# Substitutions in a nanobody against UPF0102 protein HYW15_00700

The target was UPF0102 protein HYW15_00700 from the Parcubacteria group, possibly a single domain of it. The modelled site combined a helical face, bearing both hydrophobic and charged side chains, with neighbouring strands and loops.

Target sequence: MKTQKQVVGNIGEDLASMFLMKHGFKVIERNYRKKWGEIDIVAEKEGVLHFVEVKAISNPNFRPEDAMRAWKKQRLSRAIRTYLLDHKIPDETDFRIDIAAVFLDFLHKKARIRMLENVNL

Starting nanobody (VHH) sequence: QVQLVESGGGLVQPGGSLRLSCAASGFTLSIYAMNWVRQPPGKGLEWVSGIILTGSFKTYADSVEGRFTIIRDNDKKMVYLQMTSLKTEDTAVYYCARYDYEPGKRPKMHEGQGTQVTVSS

Co-folded model of the target and the binder:
């Protein structure tokens, strides 16, 4: 049986994937993991790679600007570098980093997604 | 072993209504996100709608929101798409789909044979 935390995490990534497809993205891969970092979703739109961090949020008071702390940025940066090397993607290739903040309202069975696009590492 | 069978398509006039059905077998429907996708004539696949877990969270493409409703019946192992206010732009083959996301692998889409919806005067 899934825990509440595990269920919330799964819902967030599924909703983020659906939101991306809604907006014309192709989901390339989910949960790319290394010991030194991870990428929640790798997606592509109009030939541009997007590395997407998913934050599933059940607390309506959470501020999305708090979603990416410095240590998380370092882990994501290391994972992205590894992903580009693993897939032989040239260093000059343009890519974007996005945060998909998924606000879950279990009482009303609603979800709202806010994208923070083109986040700086 | 995953099997999805779509039905209920047909010819309908603009402004009309239609209900698509998807019979699911070979897996536990209640624990999977389920989707409708469509392929308009001469075009690629376009995501239409998704439903997550026990039907608590539903999402829709902007072009169909307010007109289409996705419905899940886990006991009967069915997913439906109730379509209203149909437009000629809704003409497509409609597929019921389950996406499998495994770390390190491209997503695998499971779909049925599709059901044709034609909206024409």
């Amino acid at each position: 049986m899934k825990t509440q935390k595990q269920v919330v995490g799964n819902i967030g990534e599924d909703l983020a994937s659906m939101f991306l497809m809604k907006h014309g993205f192709k989901v390339i891969e989910r949960n790319y993991r290394k010991k030194w970092g991870e990428i929640d979703i790798v997606a592509e739109k109009e030939g541009v790679l997007h590395f997407v961090e998913v934050k599933a949020i059940s607390n309506p008071n959470f501020r999305p600007e708090d979603a990416m702390r410095a240590w998380k940025k370092q882990r994501l940066s290391r994972a992205i570098r590894t992903y580009l090397l693993d897939h032989k993607i040239p260093d000059e290739t343009d890519f974007r980093i996005d945060i998909a903040a998924v606000f879950l309202d279990f009482l009303h069975k609603k979800a709202r997604i806010r994208m923070l696009e083109n986040v700086n590492l | 072993q995953v099997q999805l069978v779509e039905s209920g398509g047909g010819l309908v006039q603009p402004g009309g209504s239609l209900r698509l059905s998807c019979a699911a077998s070979g897996f536990t429907l209640s624990i999977y996100a389920m989707n409708w996708v469509r392929q308009p004539p001469g075009k690629g696949l376009e995501w239409v709608s998704g439903i997550i877990l026990t039907g608590s969270f539903k999402t829709y493409a902007d072009s169909v929101e307010g007109r289409f409703t996705i419905i899940r019946d886990n006991d009967k192992k069915m997913v439906y798409l109730q379509m209203t206010s149909l437009k000629t732009e809704d003409t497509a083959v409609y597929y019921c789909a389950r996406y499998d996301y495994e770390p390190g692998k491209r997503p695998k889409m499971h779909e049925g044979q599709g059901t044709q919806v034609t909206v024409s005067s």

Numbering is sequential along each chain and follows no antibody scheme. All structures and effects on binding were computed rather than measured, with each outcome reflecting how a structure prediction model judged the interface. Every variant was made from the running best and compared with it.

## A33M/F57I

With A33M/F57I, predicted binding was far weaker than for the starting design. Binder Phe57 had rested against target Leu15, Leu104, Lys109, Lys110 and Ala111, while binder Ala33 had only grazed target Asp14 and Met18. The variant could not be placed reliably on the target. Crowding by methionine and loss of the aromatic ring were both plausible causes, which this pair could not separate.

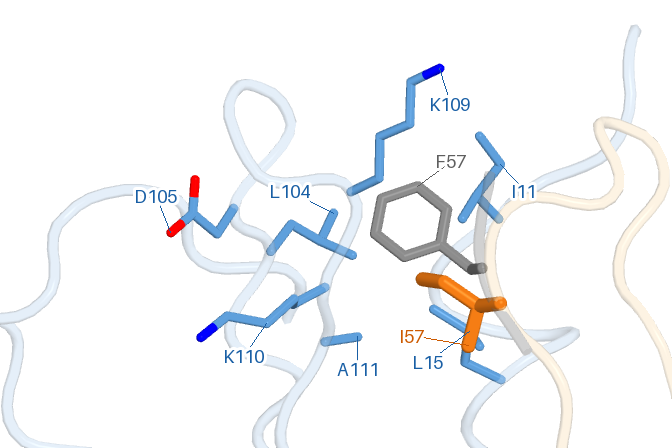
F57I is shown with the old side chain in gray, the new one in orange, and target residues including Leu15, Leu104 and Lys109 in blue. Each close-up shows one of several predicted models, with close polar atoms joined by dashes; only those that persist from model to model count as bonds in the text.

## G104R

G104R came out behind in the prediction. The backbone of binder residue 104 hydrogen-bonded to target Glu29 both before and after, but arginine brought a positive charge close to target Lys34. Repulsion may have been the cost, as may the loss of glycine's backbone freedom.

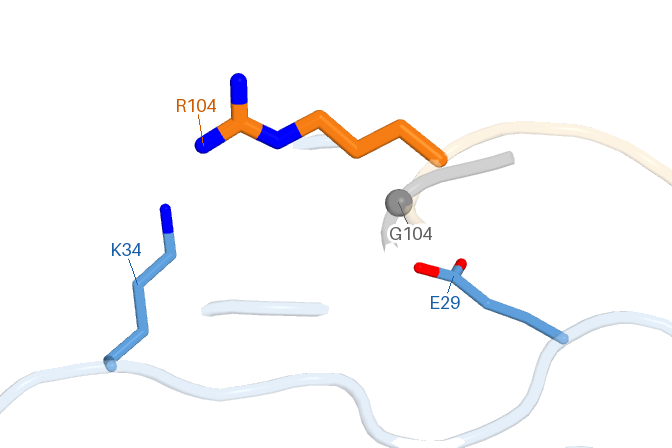
G104R is shown beside target Glu29 and Lys34.

## F57H

F57H was predicted to be neutral, so phenylalanine stayed. Histidine kept the packing against target Leu15, Lys110 and Ala111, lost that against target Leu104 and Lys109, and hydrogen-bonded to the target backbone at Lys110 and Ala111. The smaller, polar ring seemed to recover through hydrogen bonds what it gave up in packing.

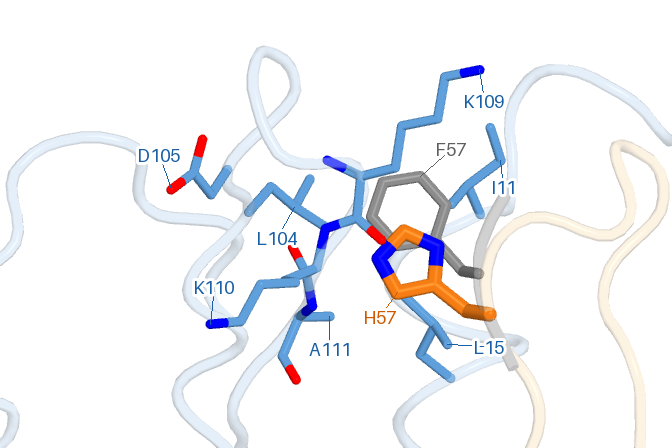
F57H is shown among target residues including Leu15, Lys110 and Ala111.

## G50K

Predicted binding was far weaker with G50K. Binder Gly50 had lain just within reach of target Met18, and the lysine variant gave no dependable bound arrangement. A long, charged side chain probably could not be accommodated so near this hydrophobic part of the helix.

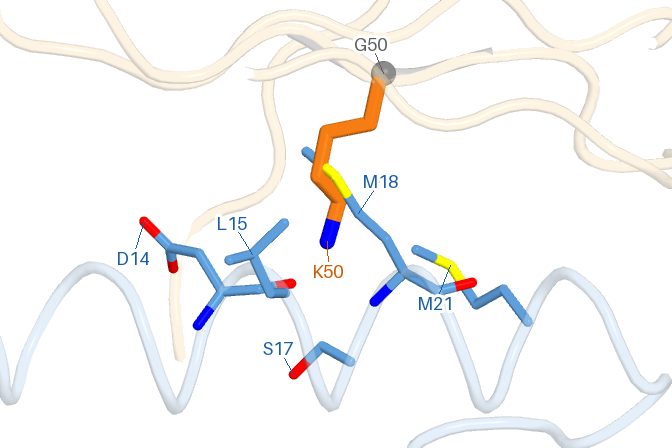
G50K is laid onto the earlier design's pose, near target Asp14, Met18 and Met21.

## S56I

S56I came out ahead in the prediction and became the running best. Both side chains lay against target Lys109, but isoleucine offered more nonpolar surface, which may have better suited the hydrocarbon stretch of that lysine. Elsewhere, binder Ile31 gained a contact with target Val7.

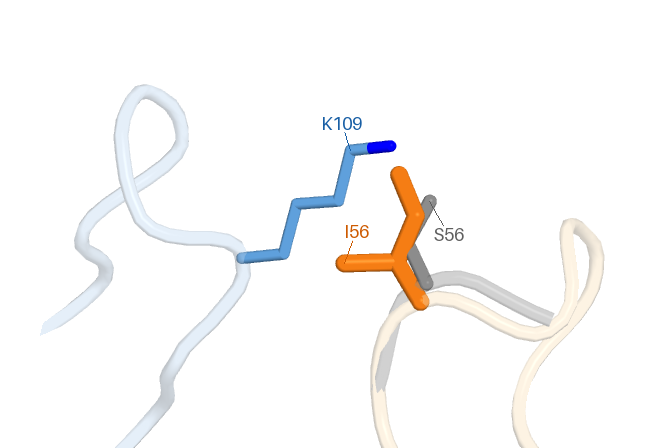
S56I is shown against target Lys109.

## L53N

L53N made predicted binding far stronger and was carried forward with S56I. In the running best, binder Leu53 only brushed target Val7, and asparagine made a similarly faint contact with target Ile11. Binder Phe57 gained packing against target Asp105, while binder Ile52 lost its contact with target Met18. These shifts did not readily explain so large a gain, although a polar residue may have been better suited to a position with little packing.

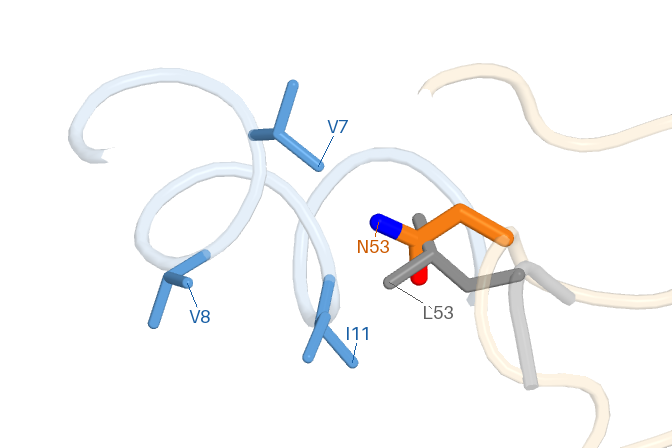
L53N is shown near target Val7, Val8 and Ile11.

## G50I/G104R

The G50I/G104R variant fell far behind in the prediction. It had no reliable placement, so the light contact of binder Gly50 with target Met18 and the hydrogen bond of binder Gly104 to target Glu29 could not be followed. G104R alone had cost less in the starting design, which, together with G50K, suggested that bulk at position 50 added to the damage.

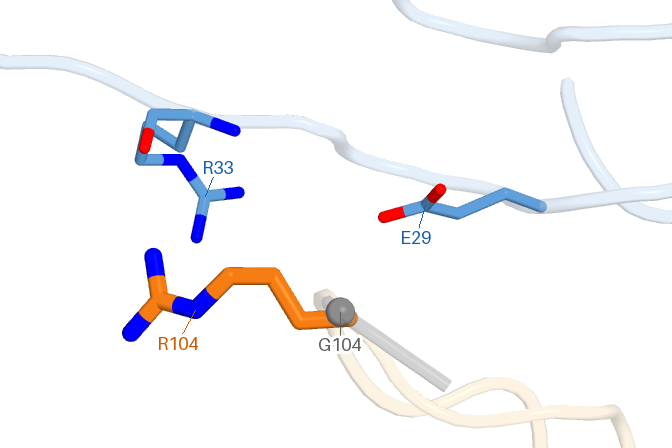
G104R is shown with target Glu29 and Arg33.

## T59Y

T59Y was predicted to be deleterious. Binder Thr59 had scarcely reached target Leu15 and Met18, whereas tyrosine packed against target Met18, Phe19 and Ile113. Meanwhile, binder Ile31 moved from target Val7 to Val8, and binder Tyr32 met target Val7. The added packing did not explain the loss, though the distant changes hinted that the large ring altered how the nanobody sat.

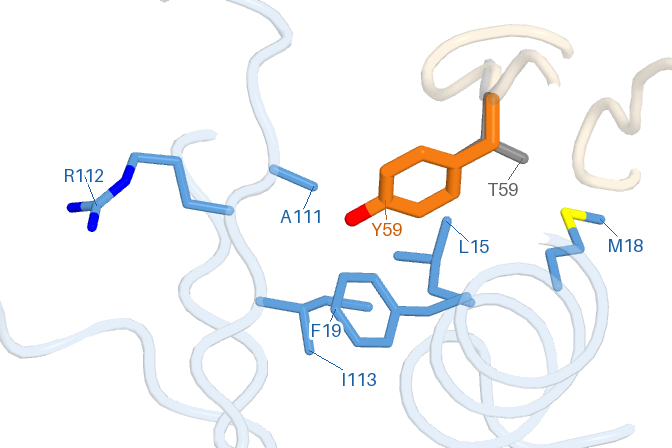
T59Y is shown with target residues including Met18, Phe19 and Ile113.

## I31K

I31K left predicted binding about the same and was not kept. Binder Ile31 had leaned on target Val7, while lysine found no consistent partner. That hydrophobic contact apparently contributed little.

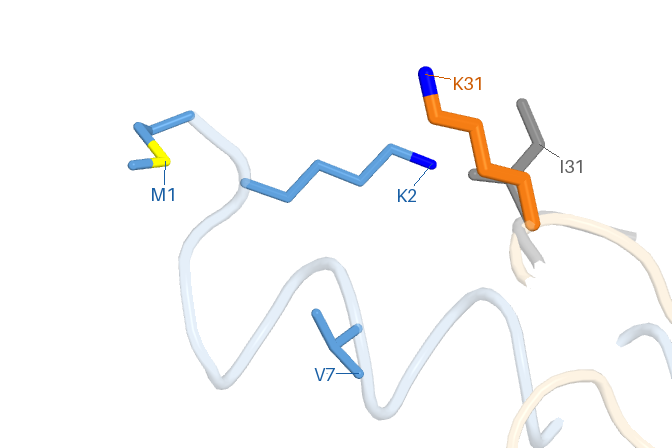
I31K is shown near target Met1, Lys2 and Val7.

## I31K/E102K

I31K/E102K came out level with the running best in the prediction. Binder residue 31 again lost target Val7. Binder Glu102 had only skimmed target Arg30, and lysine remained at the fringe of target Glu29 and Arg30. Tolerance of this charge reversal argued against an important electrostatic role for position 102.

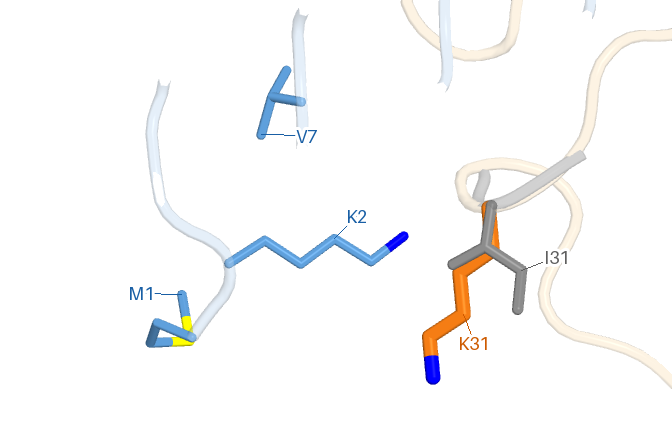
The I31K substitution of this pair is shown with target Met1, Lys2 and Val7.

## I31V

The prediction was essentially unchanged by I31V, and isoleucine remained. Valine, one carbon shorter, held no stable contact with the target. Since both a small hydrophobic residue and a long charged one could give up target Val7 without penalty, position 31 looked peripheral.

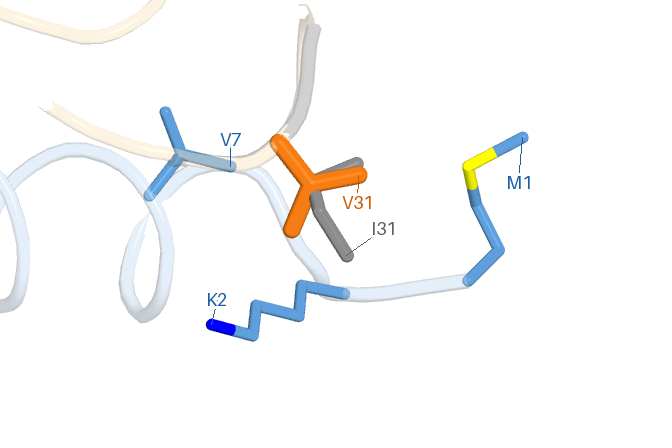
I31V is shown alongside target Met1, Lys2 and Val7.

## A33V/I56L

A33V/I56L was predicted to be strongly deleterious. Leucine retained the contacts of binder Ile56 with target Phe106 and Lys109. Valine kept the contact of binder Ala33 with target Asp14 and also reached target Met18.

The losses appeared nearby: binder Trp47 parted from target Met18, binder Ile52 from target Ile11, and binder Phe57 from target Asp105. The branched valine may have wedged against the helix and displaced its neighbours, but neither substitution was tested alone.

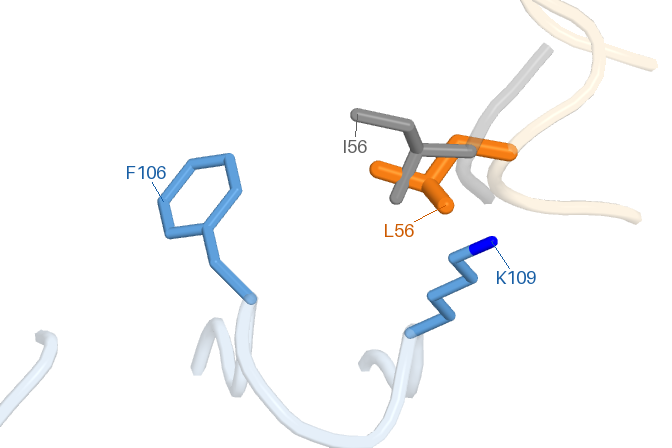
I56L is shown against target Phe106 and Lys109.

## E102Q

E102Q was neutral in the prediction and was not retained. Replacing the carboxylate with an amide exchanged a marginal contact with target Arg30 for packing against target Lys2. As with lysine at this position, losing the negative charge seemed to matter little.

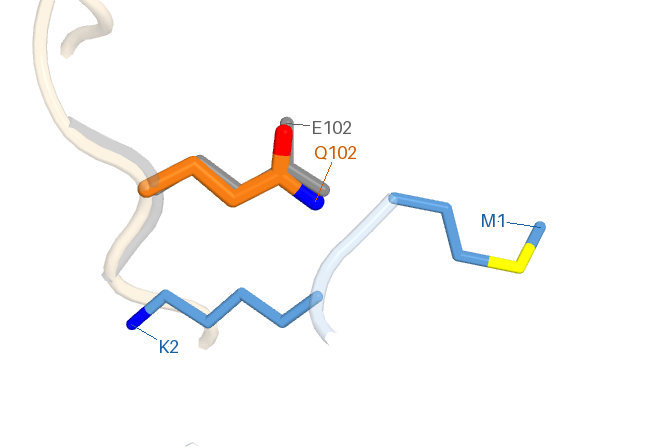
E102Q is shown near target Met1 and Lys2.

## Y101R

Y101R weakened predicted binding. Binder Tyr101 had packed against target Val27 and Arg30. Arginine formed a salt bridge with target Asp14 and still touched target Arg30, but now set one positive charge beside another.

The surrounding loop also changed partners. Binder Pro103 lost target Asn31 and binder Gly104 lost its hydrogen bond to target Glu29, while binder Arg106 gained a hydrogen bond to target His87 and binder Pro107 met target Glu29. Farther off, binder Ile31 left target Val7. The new salt bridge apparently could not offset the repulsion and the disturbed loop contacts.

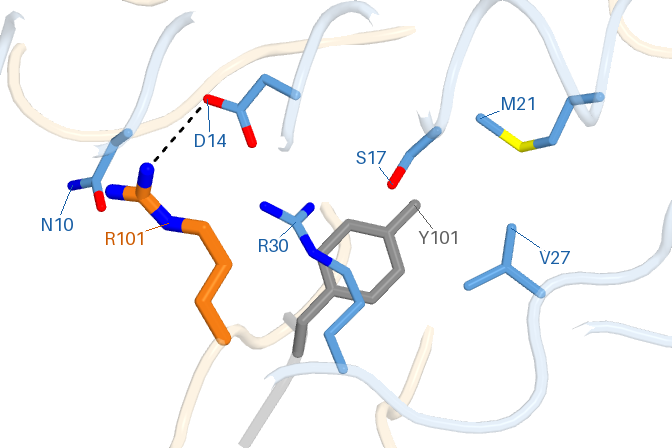
Y101R is shown with target residues including Asp14, Val27 and Arg30.

## I56S/F57Y

I56S/F57Y came out behind the running best in the prediction. Serine kept target Lys109 but lost target Phe106. Binder Phe57 had by now been nestled among target Ile11, Leu15, Leu104, Asp105, Phe106, Lys109, Lys110 and Ala111, whereas tyrosine touched only target Leu15, Ala111 and Ile113. Its hydroxyl may have fitted the pocket poorly, but the variant also undid the favourable S56I, so tyrosine's share of the loss was uncertain.

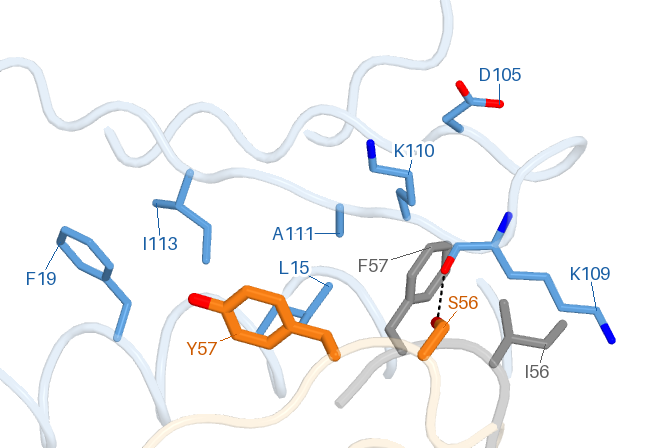
I56S/F57Y is shown with target residues including Leu15, Lys109, Ala111 and Ile113.

## F57S

Predicted binding was weaker with F57S. Of the broad pocket that phenylalanine had occupied, serine reached only target Leu15. New contacts of binder Ile31 with target Val8 and binder Tyr32 with target Val7 did not appear to make up for the vacated space.

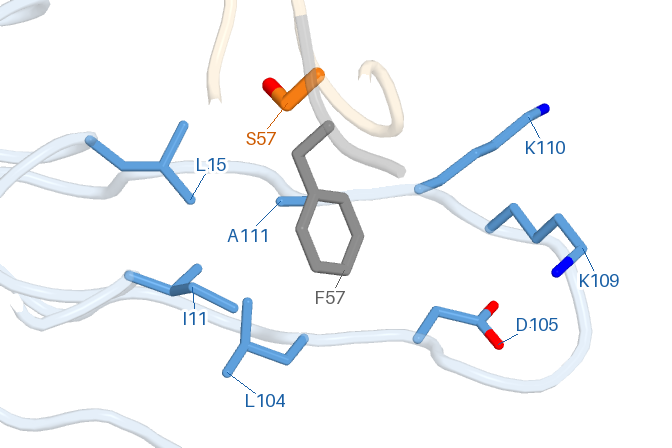
F57S is shown amid target residues including Ile11, Leu15 and Leu104.

## F57V

F57V was predicted to be deleterious. Valine kept only target Leu15 and Ala111, and binder Ile52 lost its contact with target Ile11. Hydrophobic character alone thus seemed insufficient. Given the earlier tolerance of histidine, the reach and flat shape of a ring probably mattered.

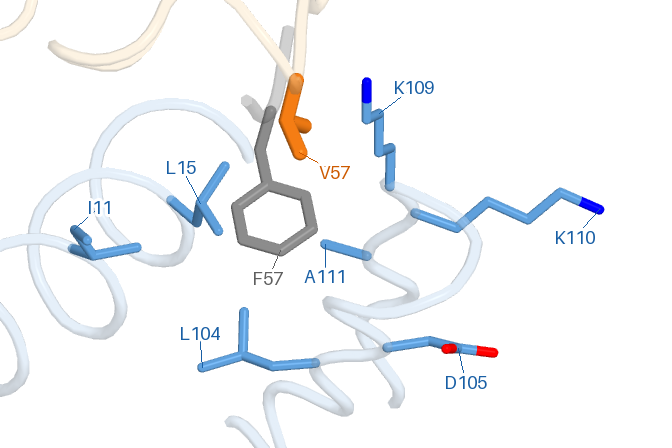
F57V is shown with target residues including Ile11, Leu15 and Ala111.

## I52T/P107A

I52T/P107A was predicted to be beneficial and became the running best. Binder Ile52 had contacted target Ile11 and Leu15, and threonine kept only the latter. Binder Pro107 had rested on target Val27 and Ile28, whereas alanine made a backbone-to-backbone hydrogen bond with target Ile28. A salt bridge between binder Glu65 and target Lys22 was lost.

Unlike proline, alanine has a backbone NH and no ring restricting its conformation, which could have helped it pair with the target strand. The substitutions came together, however, so neither could be credited alone.

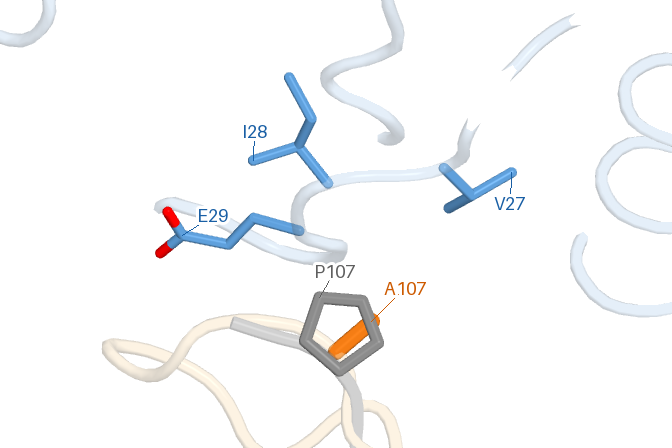
P107A is shown beside target Val27, Ile28 and Glu29.

## The final design and what the target favours

The best design overall carried I52T/L53N/S56I/P107A, and its predicted binding was far stronger than that of the start, with a confidently modelled interface.

Final sequence: QVQLVESGGGLVQPGGSLRLSCAASGFTLSIYAMNWVRQPPGKGLEWVSGITNTGIFKTYADSVEGRFTIIRDNDKKMVYLQMTSLKTEDTAVYYCARYDYEPGKRAKMHEGQGTQVTVSS

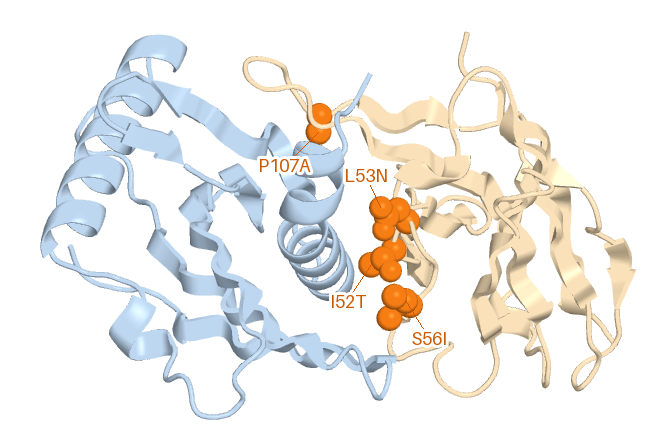
The whole final complex is shown with the target in pale blue, the binder in pale orange, and side chains that differ from the start as orange spheres.

The predictions favoured a ring at binder position 57, where phenylalanine filled the pocket between target Ile11 and Leu15 and the target segment from Leu104 to Ala111. Beside it, they preferred hydrophobic isoleucine to serine at 56 and polar asparagine to leucine at 53. Along the helix, binder Trp47 covered target Met18, Met21 and Lys22, binder Tyr99 met target Met21, and binder Tyr60 and Asp62 held target Lys22 by a backbone hydrogen bond and a salt bridge, respectively. These binder positions were never varied.

Against the target strand from Val27 to Asn31, the favoured binder had aromatic Tyr101 and backbone hydrogen bonds from Gly104 and Ala107, the last supported only in combination with Thr52. Binder positions 31 and 102 tolerated every substitution tried.

The predictions argued against serine or valine at binder position 57, tyrosine at 59, and arginine at 101 or 104, near the target's own positive charges. They also favoured keeping binder Gly50 and, less certainly, Ala33 small where they faced the helix.